# Side-chain swaps in a minibinder against a DUF2188 domain-containing protein

The target was a DUF2188 domain-containing protein from Actinomycetes.

Target sequence: MRGDIETYFEDGRWKNRVEGNDQASSTHLNKEEASADGREMAIVHAVDHITRNRDGTISEHDVYPRGRDPHTGGGVTRAHRR

Starting binder: SVESKEEFKKRLEEKILKEYKEELPGSVRLKVAEVDFDGKPIFELFIEYEGEDSKKGSELFRRAYREGYEEYEKYLEELEREAQ

Here is the predicted structure of the unmutated complex.
């Protein structure tokens, strides 16, 4: 979805990007660190976080509800847009 | 008066850049931006870190992103109050 956070592998590096931007927000050599960064971005913006495998298939899809309050924190749900 | 969006972005960029320079060896480039998605601006922080300590770089990114968003929200509230 537009605005979701994508953690993906490109040109030998793990990267995070807000879907719709031309430029990656961060780059890493390690999937775990990249995914943790992407999750923080997703929690901050209350959007989905999609982590991809090296081959581009989805490894994990986490949903963070809109309107997140810092005191309540972000959570993982399986909510879908219909 | 309330600083302009350009002044705010530069101030936040300088703050985060200082944190990187103080805590990590290597080079860093960063930019604070506001990107429009479906008529709603969203906060963005672009960071390119080139250094050996990727774990600490990642930890600092997450801290900078979270704290930067908090500063952005405060700034928006100040802008809204001034616009009343």
């Amino acid at each position: 979805m537009r605005g979701d956070i994508e953690t993906y592998f490109e040109d030998g590096r793990w990267k995070n990007r807000v879907e719709g931007n031309d430029q990656a927000s961060s780059t890493h050599l390690n999937k775990e660190e990249a995914s943790a960064d992407g999750r923080e971005m997703a929690i901050v913006h209350a959007v989905d976080h999609i982590t991809r495998n090296r081959d581009g298939t989805i490894s994990e899809h986490d949903v963070y509800p809109r309107g997140r309050d810092p005191h309540t924190g972000g959570g993982v749900t399986r909510a879908h847009r219909r | 008066s309330v600083e302009s969006k350009e002044e705010f972005k530069k101030r936040l960029e300088e703050k985060i850049l200082k944190e990187y320079k103080e805590e990590l060896p290597g080079s860093v480039r960063l930019k604070v931006a506001e990107v429009d998605f479906d008529g709603k601006p969203i906060f963005e922080l672009f960071i390119e870190y080139e250094g050996e300590d990727s774990k600490k770089g990642s930890e600092l990114f997450r801290r900078a992103y979270r704290e930067g968003y908090e500063e952005y929200e405060k700034y928006l509230e100040e802008l809204e109050r001034e616009a009343q």

All structures and binding outcomes here were predicted by computer, not measured.

## p.Val35Thr and p.Tyr65Arg

With p.Val35Thr and p.Tyr65Arg, the binder was predicted to bind far more loosely than its parent, the starting design. Val35, on the binder's first strand, had only grazed target Asn21. Tyr65, on its second helix, had lain against target Met41, Val44 and His45 and hydrogen-bonded to that histidine. The variant had no reliable placement, perhaps because charged, flexible arginine suits this largely nonpolar patch poorly.

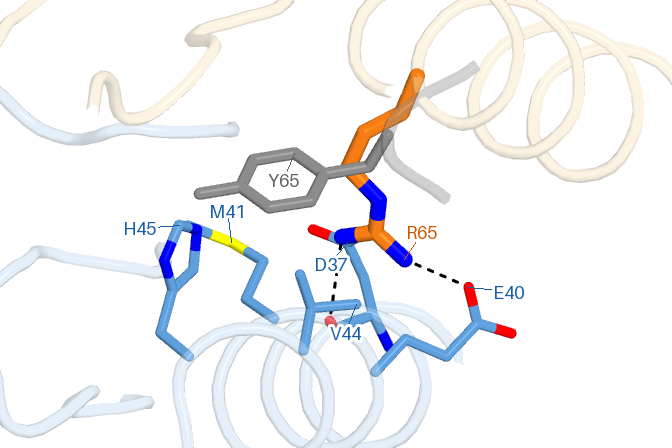
Binder p.Tyr65Arg with target Met41, Val44 and His45, showing the old side chain in gray, the new in orange and target residues in blue. Here and below, any dashes link polar atoms that lie close in one sampled model; some don't hold up in repeat predictions, and the text doesn't count them.

## p.Leu45Ala and p.Lys55Arg

The p.Leu45Ala and p.Lys55Arg variant looked like a much worse binder in the model. Arg55, on the second helix, formed a salt bridge with target Glu33, where lysine had merely packed. On the second strand, Ala45 lost leucine's faint touch on target Ser25. The binder shifted, breaking several contacts, including the backbone hydrogen bond between its Ile47 and target Ser25. The new salt bridge apparently could not compensate.

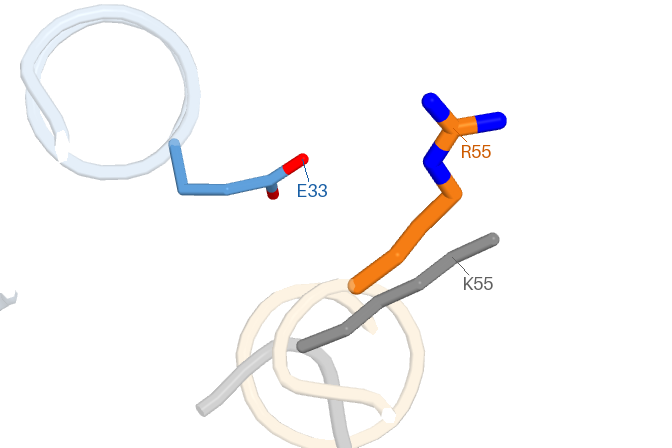
Binder p.Lys55Arg with target Glu33.

## p.Tyr20Phe and p.Gly57Ala

Consider p.Tyr20Phe and p.Gly57Ala, which left predicted binding about the same. These positions, on the first and second helices, had no lasting target contact before or after. A salt bridge from binder Glu50 to target Arg13 disappeared, suggesting it was dispensable. The parent stayed.

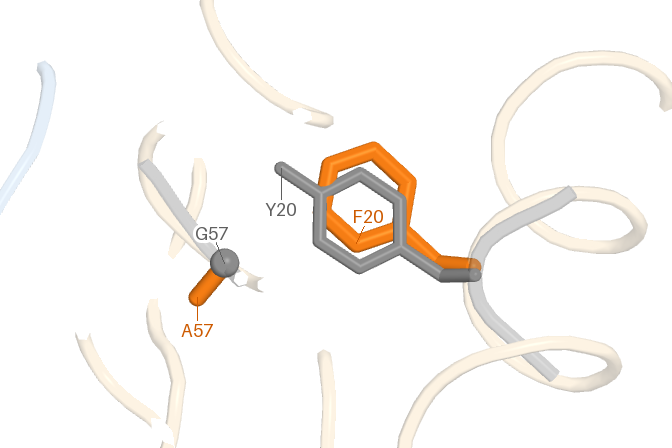
Binder p.Tyr20Phe and p.Gly57Ala, with no target residue near enough to draw.

## p.Tyr65Pro and p.Tyr69Val

The modeled complex suggested that p.Tyr65Pro and p.Tyr69Val greatly loosened binding. Both tyrosines had covered target Val44 and His45. The binder now sat differently, with Pro65 against target His61 and Thr77, and Val69 against target Val63 and Gly75. The swaps removed both rings, and proline, lacking a backbone NH, may also have disturbed the helix.

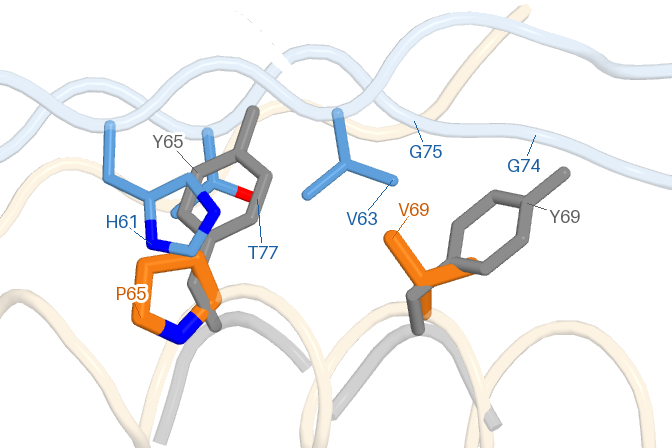
Binder p.Tyr65Pro and p.Tyr69Val with target His61, Val63, Gly75 and Thr77, the old binder overlaid on the new pose.

## p.Lys55Ser and p.Tyr65Thr

When p.Lys55Ser and p.Tyr65Thr modified the binder, its predicted affinity fell sharply. The model could not place it with confidence. Serine was probably too short to reproduce lysine's packing on target Glu33, and threonine, despite its hydroxyl, lacks the reach to span target Met41, Val44 and His45.

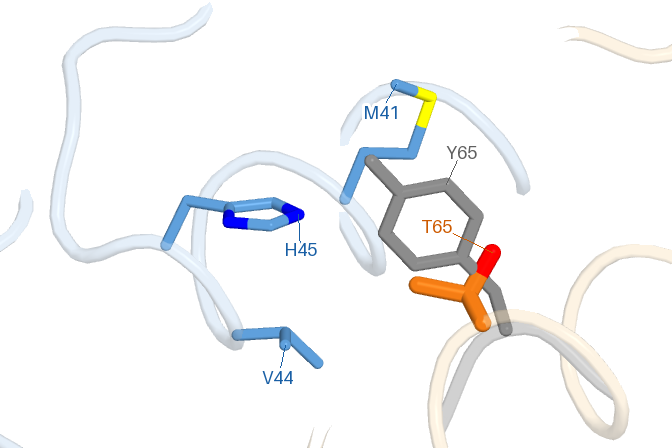
Binder p.Tyr65Thr with target Met41, Val44 and His45.

## p.Lys40Arg and p.Ser54Ala

With p.Lys40Arg and p.Ser54Ala, the binder was expected to bind more loosely. Position 40, on the second strand, made no steady target contact either way. Ser54, on the second helix, had brushed target Glu33, whereas alanine did not, although binder Val35 now packed against target Asn21. Losing a hydroxyl near a carboxylate may have mattered, but so faint a contact explains little.

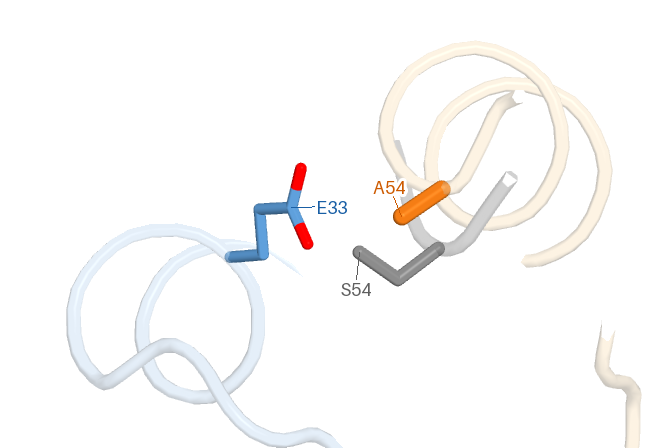
Binder p.Ser54Ala with target Glu33.

## p.Lys40Arg and p.Ile47Val

The p.Lys40Arg and p.Ile47Val variant looked like a better binder in the model, and became the parent. Arg40 again stayed clear of the target. Val47, like isoleucine a β-branched residue suited to strands, kept the backbone hydrogen bond to target Ser25, while binder Glu50 lost its salt bridge to target Arg13. These contacts did not explain the gain, and neither swap was tested alone.

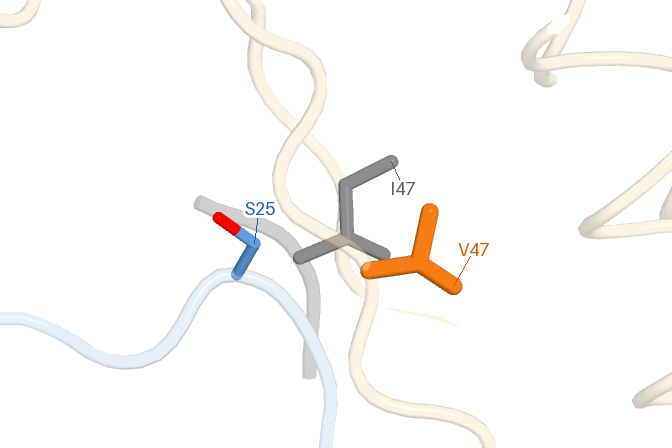
Binder p.Ile47Val with target Ser25.

## p.Tyr65Gly and p.Arg66Ala

Consider p.Tyr65Gly and p.Arg66Ala, which made predicted binding far worse. No dependable pose emerged. The swaps removed the ring covering target Met41, Val44 and His45, along with the charge that had paired with target Glu40. Glycine also tends to destabilize helices, which may have added to the cost.

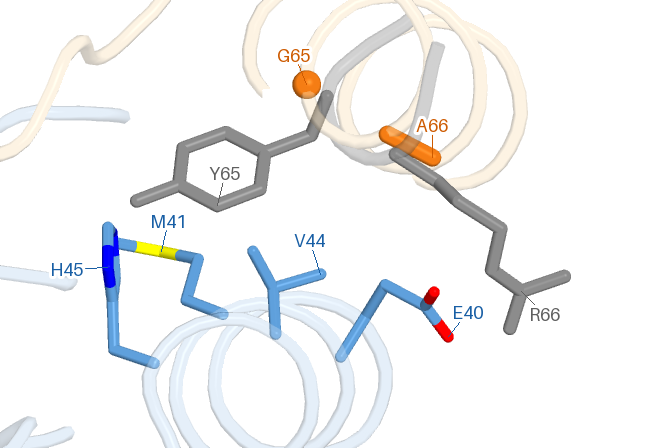
Binder p.Tyr65Gly and p.Arg66Ala with target Glu40, Met41, Val44 and His45, the variant overlaid on the earlier design's pose.

## p.Ser58Ala and p.Arg62Tyr

The modeling suggested that p.Ser58Ala and p.Arg62Tyr loosened binding drastically. These residues sat one turn apart on the second helix. Ser58 had packed against target Glu33 and hydrogen-bonded to target Asp37, while Arg62 had lain along target Ala36, Asp37 and Glu40, salt-bridging to the aspartate. The variant's position was uncertain, plausibly because Asp37 had lost these polar partners.

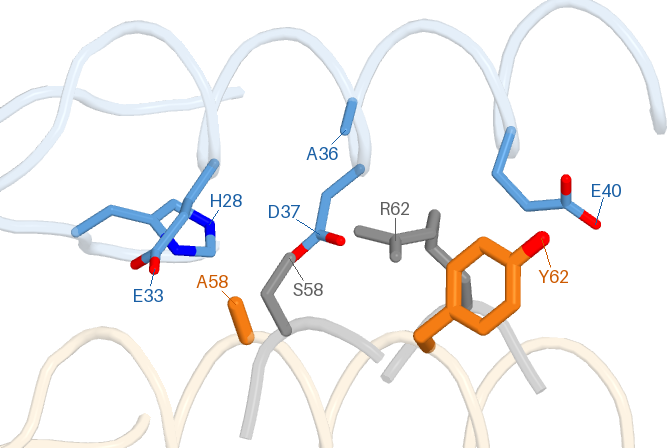
Binder p.Ser58Ala and p.Arg62Tyr with target Glu33, Ala36, Asp37 and Glu40.

## p.Val35Ile and p.Phe37Val

Through p.Val35Ile and p.Phe37Val, the binder's predicted affinity rose, and this variant became the parent. On the first strand, Ile35 packed against target Val18 and Asn21, where valine had only skimmed Asn21. Phe37 had contacted target Gly3 and Val47, whereas the smaller valine rested on target Arg2 and Gly3. Binder Asp38 also gained a salt bridge to target Arg2. Longer reach at 35 and less bulk at 37 may have improved the fit, though their contributions were not separated.

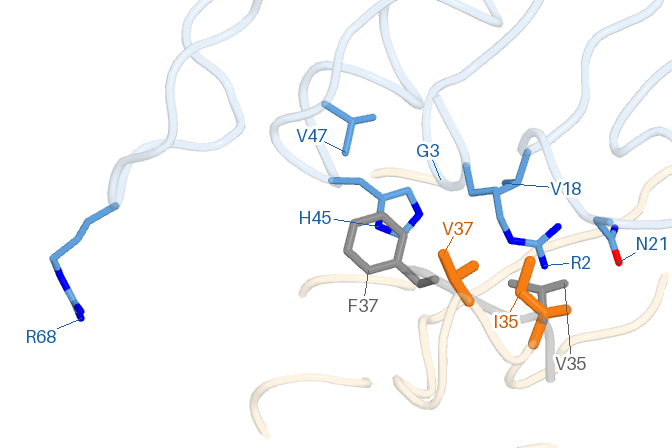
Binder p.Val35Ile and p.Phe37Val with target Arg2, Gly3, Val18, Asn21 and Val47.

## p.Glu48Asp and p.Tyr65Trp

With p.Glu48Asp and p.Tyr65Trp, the binder was predicted to bind far more weakly. Its placement became unreliable. Glu48, on the second strand, had made no regular target contact, so suspicion fell on position 65. Tryptophan is aromatic, but its larger ring and differently placed hydrogen-bond donor may not have matched target Met41, Val44 and His45.

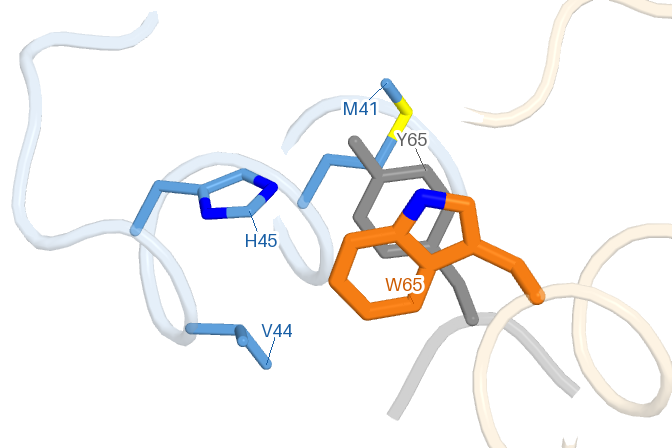
Binder p.Tyr65Trp with target Met41, Val44 and His45.

## p.Val37Thr and p.Phe61Thr

The p.Val37Thr and p.Phe61Thr variant looked like a far poorer binder in the prediction. Val37 had rested on target Arg2 and Gly3, and Phe61, on the second helix, had spanned target Ser26, Asp37 and Met41. No trustworthy pose remained. Threonine added polarity at both sites and was much smaller than the ring at 61, probably weakening the packing.

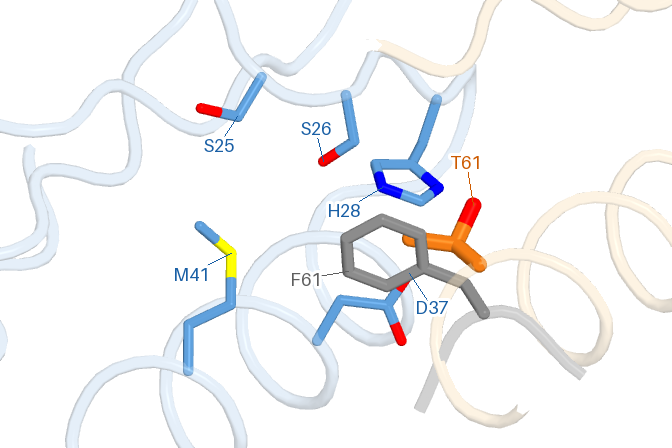
Binder p.Phe61Thr with target Ser26, Asp37 and Met41.

## p.Leu45Tyr and p.Tyr65Phe

Consider p.Leu45Tyr and p.Tyr65Phe, which severely worsened computed binding. The model found no convincing arrangement. Phenylalanine lacks the hydroxyl needed for tyrosine's hydrogen bond to target His45. However, binder Leu45 had hardly met target Ser25, and a bulky ring there might have disrupted the binder's own packing, so either swap could have been responsible.

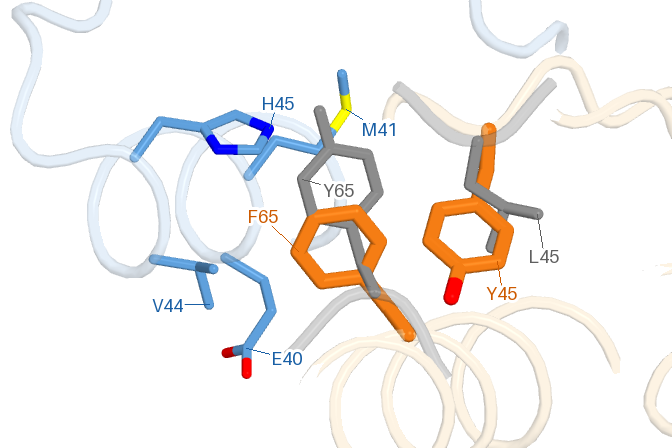
Binder p.Tyr65Phe and p.Leu45Tyr with target Glu40, Met41, Val44 and His45.

## p.Phe61Ile and p.Arg62Met

The modeling indicated that p.Phe61Ile and p.Arg62Met loosened binding greatly. Again the pose was unresolved. Isoleucine stayed hydrophobic but lacked the flat face that had met target Ser26, Asp37 and Met41. Methionine kept much of arginine's length but could not salt-bridge to target Asp37. Hydrophobicity alone seemed insufficient here.

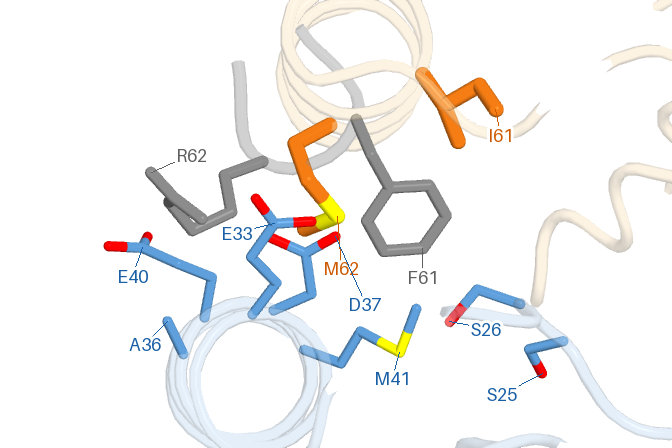
Binder p.Phe61Ile and p.Arg62Met with target Ser26, Asp37, Glu40 and Met41.

## p.Phe46Leu and p.Tyr65Phe

When p.Phe46Leu and p.Tyr65Phe were introduced, predicted affinity dropped steeply. Phe65 still covered target Met41, Val44 and His45, but without the hydrogen bond. On the second strand, Leu46 reached only target Ser25, whereas phenylalanine had also covered Gln23 and Ala24. Binder Asp38 lost its bridge to target Arg2, and binder Phe61 left target Ser26. Both phenylalanine variants at 65 thus pointed to the hydroxyl's importance, without isolating it.

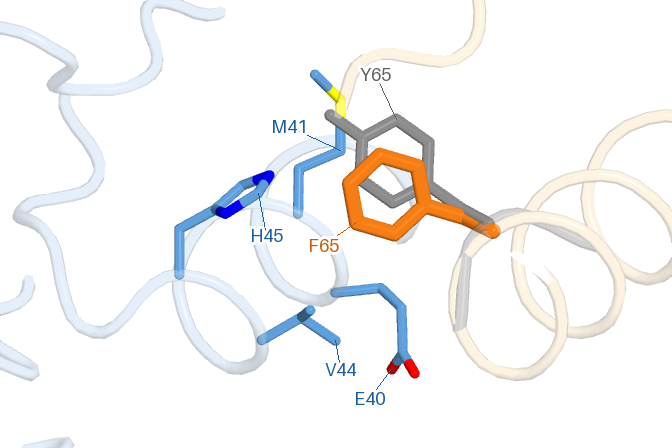
Binder p.Tyr65Phe with target Met41, Val44 and His45.

## p.Glu48Ile and p.Lys55Ile

With p.Glu48Ile and p.Lys55Ile, the binder was computed to bind less tightly. Position 48 remained away from the target. In this parent, Lys55 had made a backbone hydrogen bond to target Glu33, whereas isoleucine only packed there. A branched, nonpolar residue may have suited both the helix and its acidic neighbor less well.

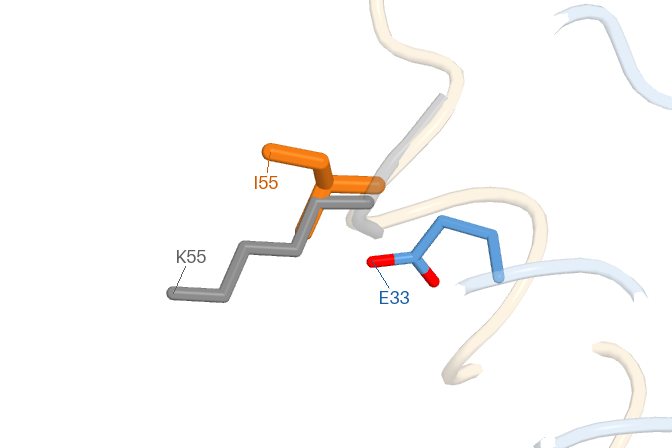
Binder p.Lys55Ile with target Glu33.

## p.Phe43Ile and p.Arg62Asn

The p.Phe43Ile and p.Arg62Asn variant looked like a much weaker binder in the model. Phe43, on the second strand, had made a backbone hydrogen bond to target His45, which isoleucine barely reached. Asn62 still contacted target Asp37 and Glu40, but left Ala36 and traded the Asp37 salt bridge for a hydrogen bond. As in the other variants at 62, losing the positive charge was a plausible cost.

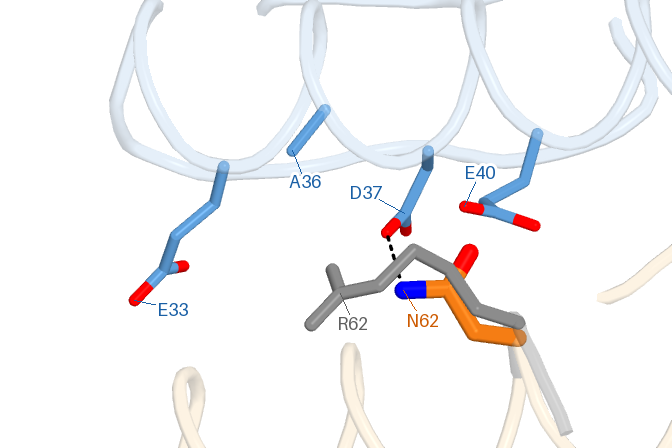
Binder p.Arg62Asn with target Ala36, Asp37 and Glu40.

## p.Phe43Ser and p.Glu50His

Consider p.Phe43Ser and p.Glu50His, which left predicted binding far worse. Ser43 lost the bond to target His45, and position 50, on the same strand, had no consistent target contact either way. Binder Glu44 let go of target Ser25, and binder Phe46 of target Gln23 and Ala24. New contacts appeared, from binder Asp53 to target His28 and Leu29 and from binder Arg62 to target Glu33. The ring at 43 may have helped hold the strand in position.

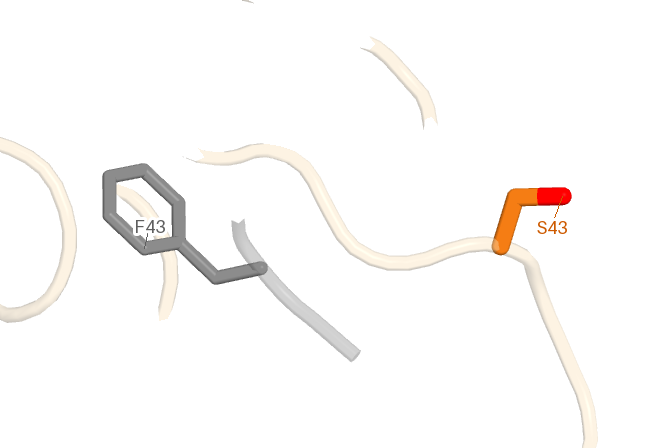
Binder p.Phe43Ser, with the old binder overlaid on the new pose and no target residue near enough to draw.

## p.Ser54Thr and p.Lys55Arg

The modeled complex suggested that p.Ser54Thr and p.Lys55Arg barely changed binding, so the parent stayed. Thr54 kept the hydrogen bond that serine made to target Glu33 in this parent, Arg55 kept the backbone bond to it, and binder Asp38 added packing against target Arg2. Arginine's tolerance here hinted that p.Leu45Ala had driven the earlier loss, although the backgrounds differed.

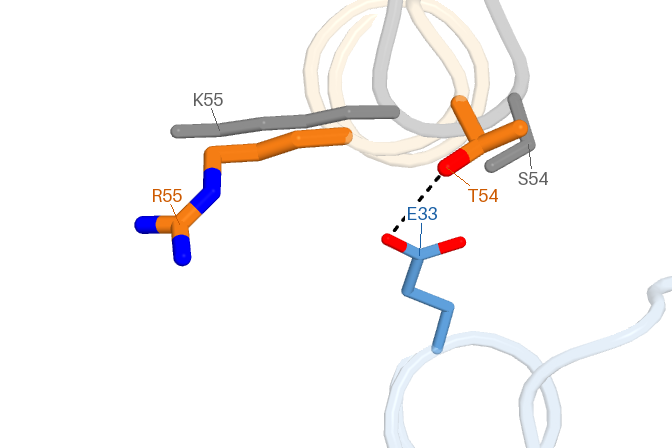
Binder p.Ser54Thr and p.Lys55Arg with target Glu33.

## The final design

The best design carried p.Val35Ile, p.Phe37Val, p.Lys40Arg and p.Ile47Val. It was predicted to bind far better than the start, with a confidently modeled interface.

Final binder: SVESKEEFKKRLEEKILKEYKEELPGSVRLKVAEIDVDGRPIFELFVEYEGEDSKKGSELFRRAYREGYEEYEKYLEELEREAQ

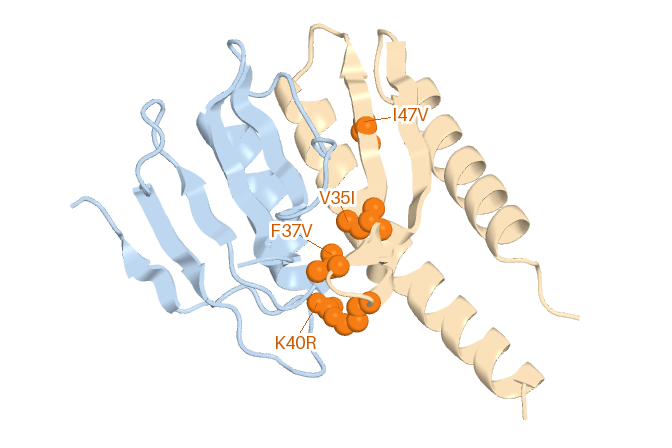
The final complex, with the target in pale blue, the binder in pale orange and side chains that differ from the start as orange spheres.

## What this target wants

The predictions favored a binder helix matched to the target's helix. At its acidic end, that meant a hydroxyl at binder 54 and lysine or arginine at 55 for target Glu33, Ser58 and Arg62 for target Asp37, and Arg66 for target Glu40. Further along, it meant rings: Phe61 against target Met41, and Tyr65 and Tyr69 over target Val44 and His45.

On the binder's strands, the predictions favored Phe43 by target His45, Phe46 across target Gln23 to Ser25, and the backbone bond from Val47 to target Ser25. The gains came with modest aliphatic changes, including Ile35 against target Val18 and Asn21, and Val37 against target Arg2 and Gly3.

They disfavored replacing Tyr65, even with another aromatic, neutralizing Arg62, shrinking the interface rings, or swapping Leu45 for alanine or tyrosine. Because every variant carried two swaps, these single-position preferences remain inferences.